# Tuning a nanobody against a ribonuclease P protein

The target was the protein component of ribonuclease P from an unclassified Spirochaetota bacterium, and the binder was a 120-residue nanobody. All structures and binding outcomes here were computed, not measured.

Target sequence: MKRVYSLKGKKSYSKVFVKGRKKKGKGVVVFVLKDNTIEETDNQGNIKKIKVGISISKKIGKANKRNLLKRRVRSICHELLNDMNDGLSVIVKPYPESLYMSYSELKSDIEGLFRYTGVINEKS

Starting nanobody: QVKLQQSGGGLVQPGGSLRLSCAASESVISDSTSGWYRQAPGNQRELVATIYFVGRINYADSVKGRFTISRDNAKNTVYLQMNNLEPGDTAVYYCNLRGFGFRGKDVNYWGQGTQVTVSS

Co-folded model of the target and the binder:
């Protein structure tokens, strides 16, 4: 996932956690905040007004497990990025249950939450 | 508990128009994702249109340019304006209201259904 679409900074994460709406899945919780002030341009000059953050608690496990999980979640979000709607700040926060899920199970869980919350459109 | 009361619908000739309404019993439309779905006999229910809680609107490809979803928060009502109706639009139309994570609850309510028939 390109760095320009990553949610950065403690203040931005706190805003999404406090003011956003959350939906729990099987292995992650997704926080969604409407934010019309996001203005970012990718390397091709296209403007996609979305920020995506990943929050992994130290309680979830050891550093190597947390790093692997973060890489998996980042990869999944990258795969879905082109389908995401504009004007949103989104945090994906895994539970410990996500450590026992395959990549495809984790992607299905995240994608389902994104469709339910409007991060990506519901299939017609 | 929220009740969704649907109205509108009926029999119309091809090329005609109908407006469906879906009134919520409580003031929840502005905080929720609202949608219209339809189901013809023997078929699976399919998405027609959605207004997500963030305000973004999505339409099924088959109805783009002909149908318009809207909401009136003061009346707690979601509408579906259906123009240039075709026989393939014949179905029972259901409104849906779903919310998540705002008041510590997830909710999912359905209206009773409204028949739309487009006679050839």
């Amino acid at each position: 996932m390109k760095r320009v679409y990553s949610l950065k900074g403690k203040k931005s994460y706190s805003k999404v956690f406090v003011k956003g709406r959350k939906k729990k899945g099987k292995g992650v919780v997704v926080f969604v905040l409407k934010d019309n002030t996001i203005e970012e341009t990718d390397n091709q000059g296209n403007i996609k007004k979305i920020k995506v953050g990943i929050s992994i608690s130290k309680k979830i496990g050891k550093a190597n497990k947390r790093n692997l999980l973060k890489r998996r979640v980042r990869s999944i979000c990258h795969e879905l990025l082109n389908d995401m709607n504009d004007g949103l700040s989104v945090i994906v926060k895994p539970y410990p249950e996500s450590l026992y899920m395959s990549y495809s199970e984790l992607k299905s869980d995240i994608e389902g939450l994104f469709r339910y919350t409007g991060v990506i459109n519901e299939k017609s | 508990q929220v009740k969704l009361q649907q109205s509108g619908g009926g029999l119309v000739q091809p090329g005609g128009s109908l407006r469906l309404s879906c009134a919520a019993s409580e003031s929840v439309i502005s905080d929720s994702t609202s949608g219209w779905y339809r189901q013809a006999p023997g078929n699976q229910r399919e998405l027609v249109a959605t207004i997500y809680f963030v305000g973004r609107i999505n339409y099924a490809d088959s109805v783009k340019g002909r149908f318009t979803i809207s909401r009136d928060n003061a009346k707690n009502t979601v509408y579906l304006q259906m123009n240039n109706l075709e026989p393939g639009d014949t179905a029972v139309y259901y409104c849906n209201l779903r919310g998540f994570g705002f008041r510590g609850k997830d909710v999912n309510y359905w209206g009773q259904g409204t028949q739309v028939t487009v006679s050839s």

Residues are numbered sequentially along each chain, not by an antibody scheme.

In the starting model, the nanobody's Asp31 (CDR1) and Asp106 (CDR3) paired with Arg21 and Lys23 on a basic target strand. CDR3's Phe100 lay between that strand and the target's helical Tyr116 and Thr117. CDR2 covered target Val32, Lys34, Asn85 and Leu88. The nanobody's Tyr37, Leu47, Tyr52 and Arg98 gathered around Glu122 in the target's C-terminal tail.

Each mutant was built on the best design so far, called the current lead, and compared with it.

## 1. Asp31Tyr

Asp31 in CDR1 held target Arg21 through a salt bridge and a backbone hydrogen bond. Computed against the starting design, Asp31Tyr was negative for binding and was dropped. The mutant could not be placed reliably, perhaps because a bulky, neutral ring cannot replace the charge pairing.

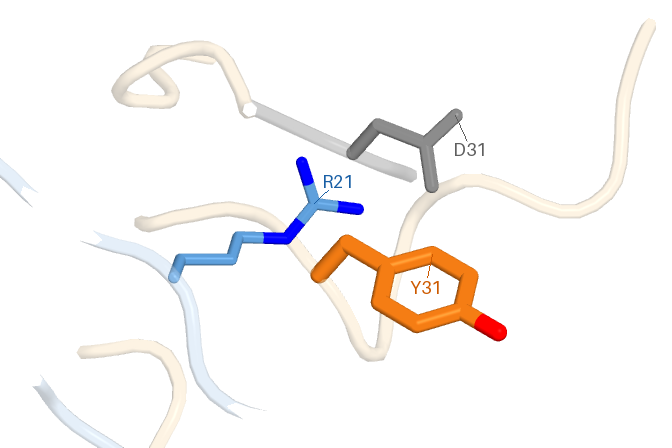
Asp31Tyr beside target Arg21, with the old side chain gray, the new one orange and target residues blue. Dashes in these pictures mark polar contacts in a single prediction; some don't hold up in repeat predictions, and the text doesn't count them.

## 2. Gly99Leu

Gly99 in CDR3 only grazed target Tyr116. With Gly99Leu in place, the nanobody was predicted to bind better, and this became the current lead. Leucine made no lasting target contact, but neighboring Phe100 gained a backbone hydrogen bond to target Arg21. Replacing a flexible glycine may have steadied the loop.

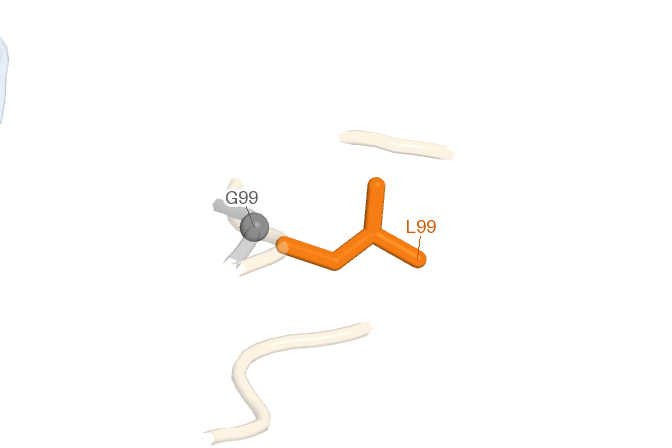
Gly99Leu, with no target residue close enough to draw.

## 3. Val54Ile

Val54 in CDR2 rested against target Lys34 and Leu88, with a backbone hydrogen bond to Lys34. Predicted binding was essentially unaffected by Val54Ile, so valine stayed. Isoleucine kept the same contacts, as suits a similar branched side chain, although the nanobody's Phe100 lost touch with target Lys23.

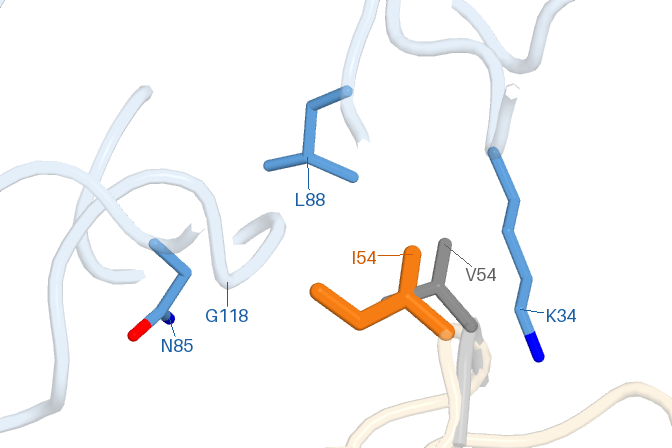
Val54Ile among target Lys34, Asn85, Leu88 and Gly118.

## 4. Ser30Gly

Ser30 in CDR1 had no persistent contact with the target. The Ser30Gly mutant was expected to gain affinity and became the current lead. Glycine made no lasting contact either, so the contacts do not explain the gain.

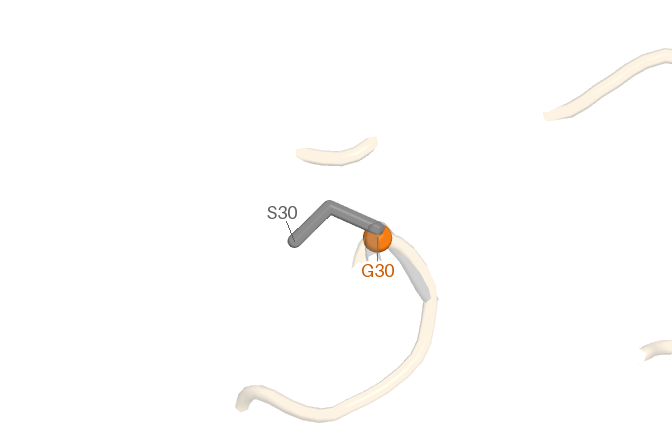
Ser30Gly, with no target residue near enough to show.

## 5. Phe102Ser

In the current lead, CDR3's Phe102 leaned on target Arg21. Phe102Ser was computed to be strongly negative for binding and was discarded. No dependable binding mode emerged. An aromatic ring can cover an arginine side chain, and small, polar serine probably could not substitute.

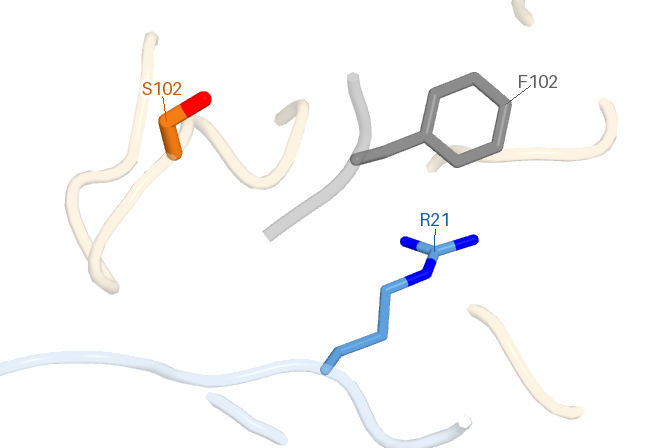
Phe102Ser near target Arg21, with the mutant laid onto the earlier pose.

## 6. Phe100Met

Phe100 in CDR3 touched target Arg21, Lys22, Lys23, Tyr116 and Thr117, and its backbone hydrogen-bonded to Arg21. With Phe100Met, the nanobody was predicted to bind far worse, and the current lead stood. The mutant's placement was uncertain. In this setting, flexible methionine may have been a poor replacement for a flat ring bridging strand and helix.

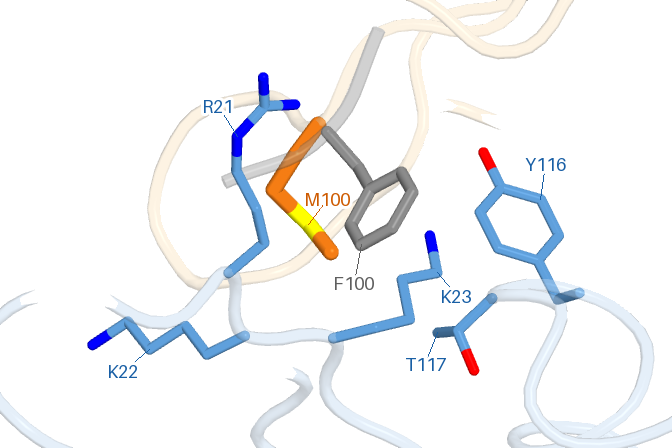
Phe100Met overlaid on the earlier pose, among target Arg21, Lys22, Lys23, Tyr116 and Thr117.

## 7. Arg56Leu

Arg56 in CDR2 lay against target Asn85 and hydrogen-bonded to it. Modelled binding was diminished by Arg56Leu, which was set aside.

Leucine touched target Asn85 and Leu88 without the hydrogen bond, and the nanobody shifted. Its Gly30 gained a backbone hydrogen bond to target Arg21 as Asp31 lost one, while Asp31 and Thr33 formed hydrogen bonds with target Tyr116. Framework Tyr37 and Leu47 let go of target Glu122. Here the new contacts apparently did not repay the losses.

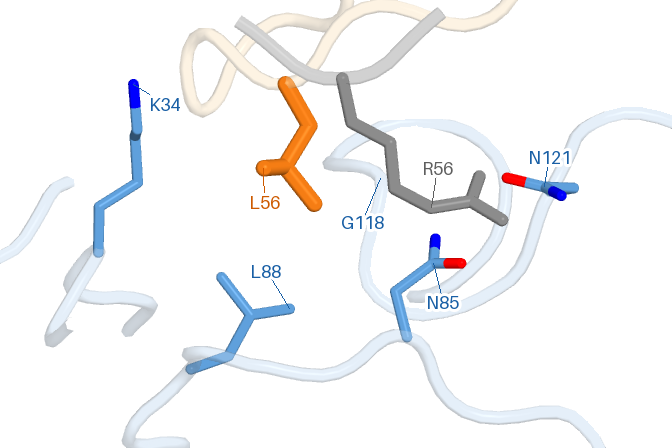
Arg56Leu with target Lys34, Asn85, Leu88, Gly118 and Asn121.

## 8. Arg103Thr

Arg103 in CDR3 had no stable target contact. The Arg103Thr mutant was expected to lose much affinity and was not kept. It had no trustworthy pose, and the contacts offer no explanation.

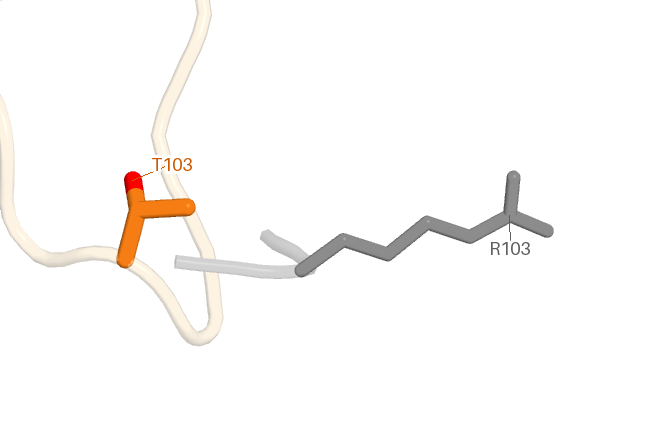
Arg103Thr laid onto the earlier pose, with no target residue close enough to draw.

## 9. Tyr52Val

Tyr52 in CDR2 sat against target Gly118 and hydrogen-bonded to the backbone of Glu122. Computed against the current lead, Tyr52Val was strongly negative for binding and was dropped.

Valine merely brushed target Asn85 and Asn121. Backbone bonding to target Lys34 passed from the nanobody's Val54 to Gly30 and Phe53. Phe53 also left target Arg21, and Asn58 lost a hydrogen bond to target Asn121. Valine probably lacked the reach and hydroxyl needed to hold the tail.

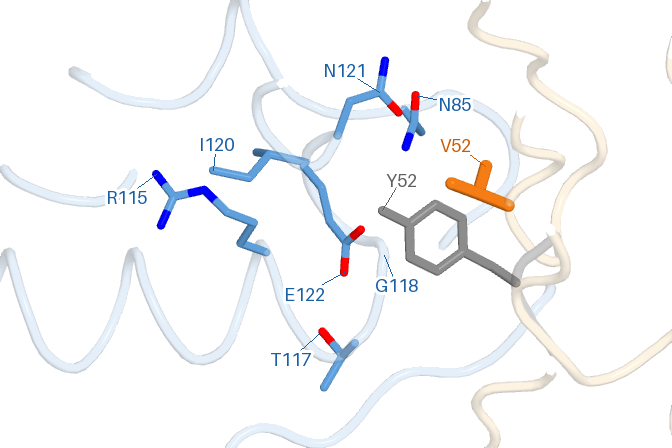
Tyr52Val with target Asn85, Arg115, Thr117, Gly118, Ile120, Asn121 and Glu122.

## 10. Val54Ile, Arg103Thr and Asp106Glu

Val54 contacted target Lys34 and Leu88, Arg103 had no regular partner, and Asp106 formed a salt bridge with target Lys23. With all three mutations, the nanobody was predicted to bind worse, and none was carried forward.

The pose shifted as in mutant 7. Ile54 met target Val32, Leu88, Thr117 and Gly118, bonding backbone to backbone with Thr117. Thr103 only skimmed target Lys26, and Glu106 skimmed Tyr116, leaving the salt bridge broken. Arg103Thr was a plausible culprit given its result alone, but this mutant could not separate the effects.

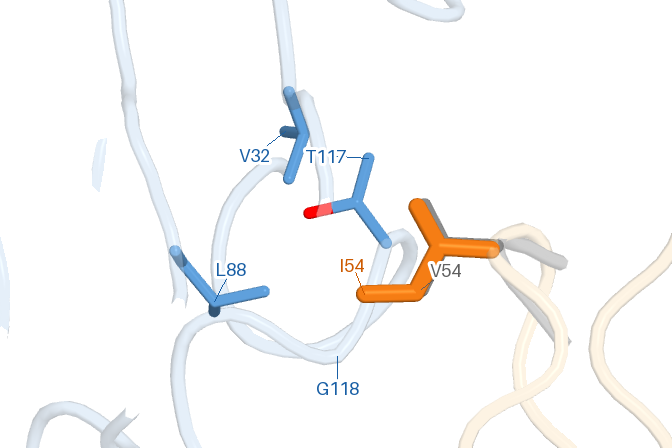
Val54Ile with target Val32, Leu88, Thr117 and Gly118, the old binder laid onto the new pose.

## 11. Gly101Trp

Gly101 in CDR3 lightly touched target Arg21 and Lys22. Predicted binding was greatly diminished by Gly101Trp, so glycine stayed. No convincing pose was found. Tryptophan may have been too large so near the strand, or the loop may have needed glycine's flexibility.

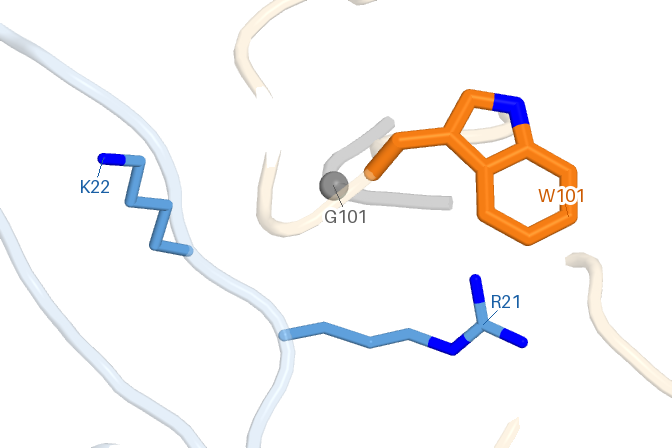
Gly101Trp beside target Arg21 and Lys22.

## 12. Arg98Leu

Arg98 in CDR3 lay against target Tyr116 and formed a salt bridge with Glu122. The Arg98Leu mutant was expected to lose much affinity and was discarded. It could not be positioned with confidence, probably because leucine offered no charge to pair with the tail's glutamate.

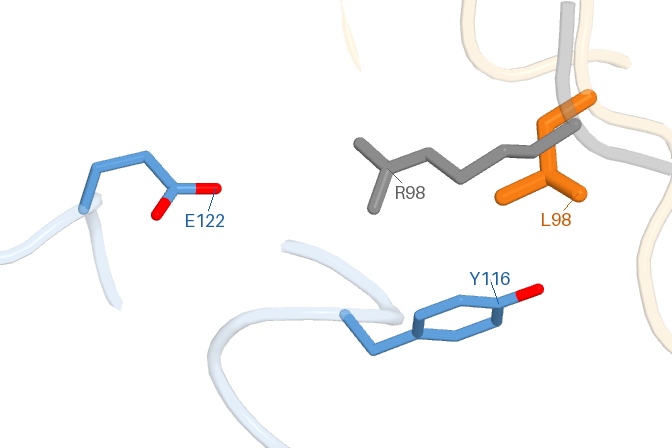
Arg98Leu with target Tyr116 and Glu122.

## 13. Val54Ile, Arg56Leu and Phe100Met

Val54 contacted target Lys34 and Leu88, Arg56 bonded to target Asn85, and Phe100 spanned the target's basic strand and helix. Computed together, the three mutations were positive for binding, and this mutant became the current lead.

The nanobody shifted as in mutants 7 and 10, gaining CDR1 bonds to target Tyr116 and giving up framework contacts with Glu122. Ile54 settled against target Val32, Leu88, Thr117 and Gly118, with a backbone bond to Thr117, while Leu56 touched Asn85. Met100 nestled against target Lys23, Leu113 and Tyr116, its backbone bonding to Lys23 and Tyr116.

Singly, these mutations had been neutral, unfavorable and strongly unfavorable, so the credit belonged to the combination. Their nonpolar side chains probably suited the surfaces that the shifted pose brought within reach.

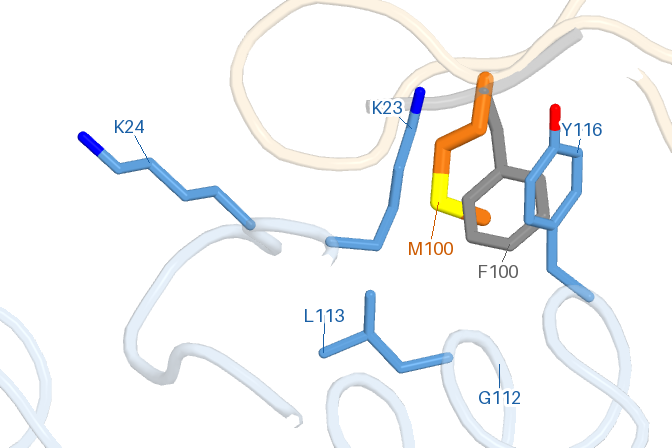
Phe100Met with target Lys23, Lys24, Gly112, Leu113 and Tyr116, the old binder laid onto the new pose.

## 14. Asp106Glu

In the shifted pose, CDR3's Asp106 no longer had a steady target partner. With Asp106Glu, the nanobody was predicted to bind better, giving a new current lead. The longer glutamate just reached target Gly112 and Tyr116, though such faint contact hardly explains the gain. Unlike in mutant 10, the parent had no salt bridge here to lose.

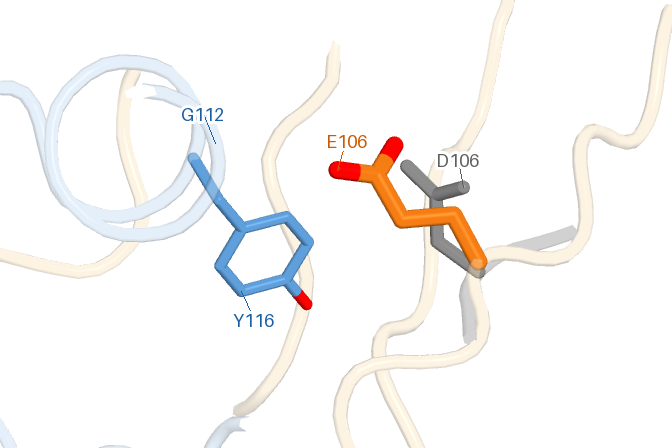
Asp106Glu near target Gly112 and Tyr116.

## 15. Gly30Thr

Gly30 in CDR1 now made a backbone hydrogen bond to target Arg21. Modelled binding was about unchanged by Gly30Thr, and glycine was retained. Threonine made the same bond, suggesting that the backbone mattered more than the side chain in this pose.

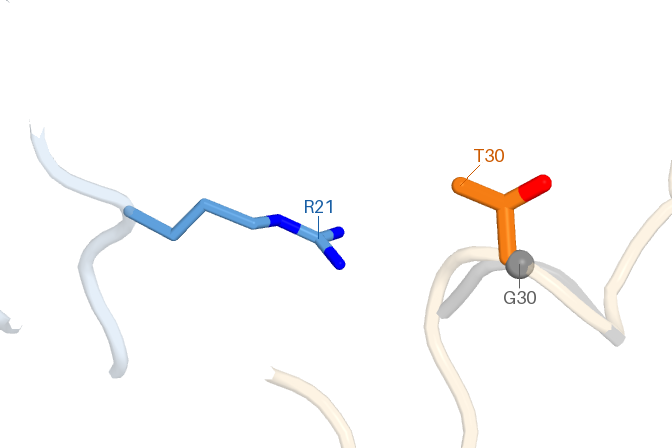
Gly30Thr beside target Arg21.

## 16. Gly104Tyr

Gly104 in CDR3 made glancing contact with target Lys24, Gly25 and Lys26. The Gly104Tyr mutant was expected to lose affinity and was not kept.

Tyrosine pressed against those residues, while the nanobody's Arg98 and Glu106 gained packing with target Glu122 and Tyr116, respectively. However, Met100 lost its bond to target Lys23 and its contact with Leu113, and Thr33 stopped resting on target Tyr116. Added bulk at the edge seemingly loosened the center.

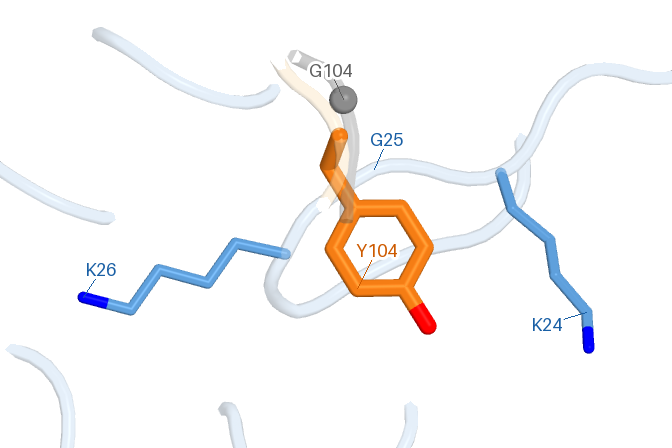
Gly104Tyr against target Lys24, Gly25 and Lys26.

## 17. Tyr52Asp

CDR2's Tyr52 now touched target Thr117, Gly118, Asn121 and Glu122, still bonding to Glu122's backbone. Tyr52Asp was computed to be strongly negative for binding and was dropped. Its placement was unreliable. Like valine, aspartate was probably too short, and it also brought negative charge near target Glu122.

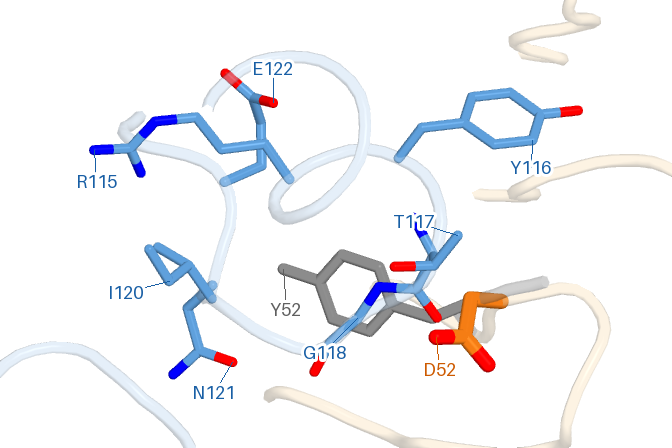
Tyr52Asp laid onto the earlier pose, with target Arg115, Tyr116, Thr117, Gly118, Ile120, Asn121 and Glu122.

## The final design

The best design was mutant 14, carrying Ser30Gly, Val54Ile, Arg56Leu, Gly99Leu, Phe100Met and Asp106Glu. It was predicted to bind far better than the start, with a confidently modelled interface.

Final nanobody: QVKLQQSGGGLVQPGGSLRLSCAASESVIGDSTSGWYRQAPGNQRELVATIYFIGLINYADSVKGRFTISRDNAKNTVYLQMNNLEPGDTAVYYCNLRLMGFRGKEVNYWGQGTQVTVSS

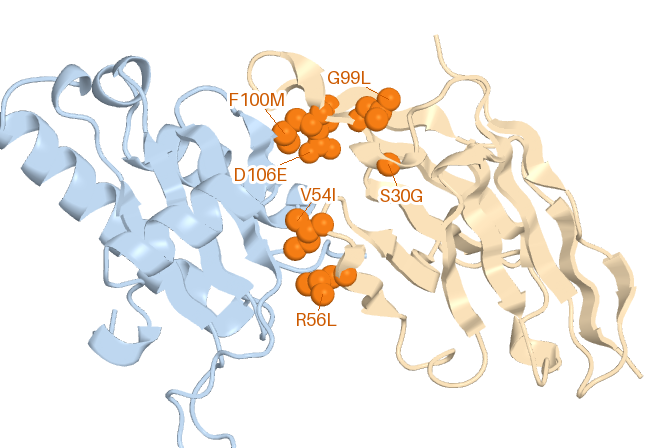
The final complex, with the target pale blue, the binder pale orange and side chains that differ from the start as orange spheres.

## What this target wants

The predictions favored a binder that surrounded target Tyr116, using Asp31, Thr33, Arg98 and Met100, and engaged the strand and tail nearby. At the strand, they favored acidic Asp31 paired with target Arg21, alongside aromatic Phe53. At the tail, they favored Tyr52's ring and hydroxyl, with positive Arg98 facing target Glu122.

Nonpolar Ile54, Leu56 and Met100 were favored as a set, covering the target's Val32, Leu88 and Leu113. In CDR3, the predictions also preferred leucine at 99, an aromatic at 102 and, in the final pose, glutamate at 106. Arg103 was worth keeping and ultimately paired with target Glu97, despite lying near the like-charged Lys26. Binder position 30 accepted glycine or threonine.

The predictions disfavored shortening Tyr52 or Phe102, removing the charge at binder positions 31, 98 or 103, placing large rings at 101 or 104, and introducing Leu56 or Met100 alone.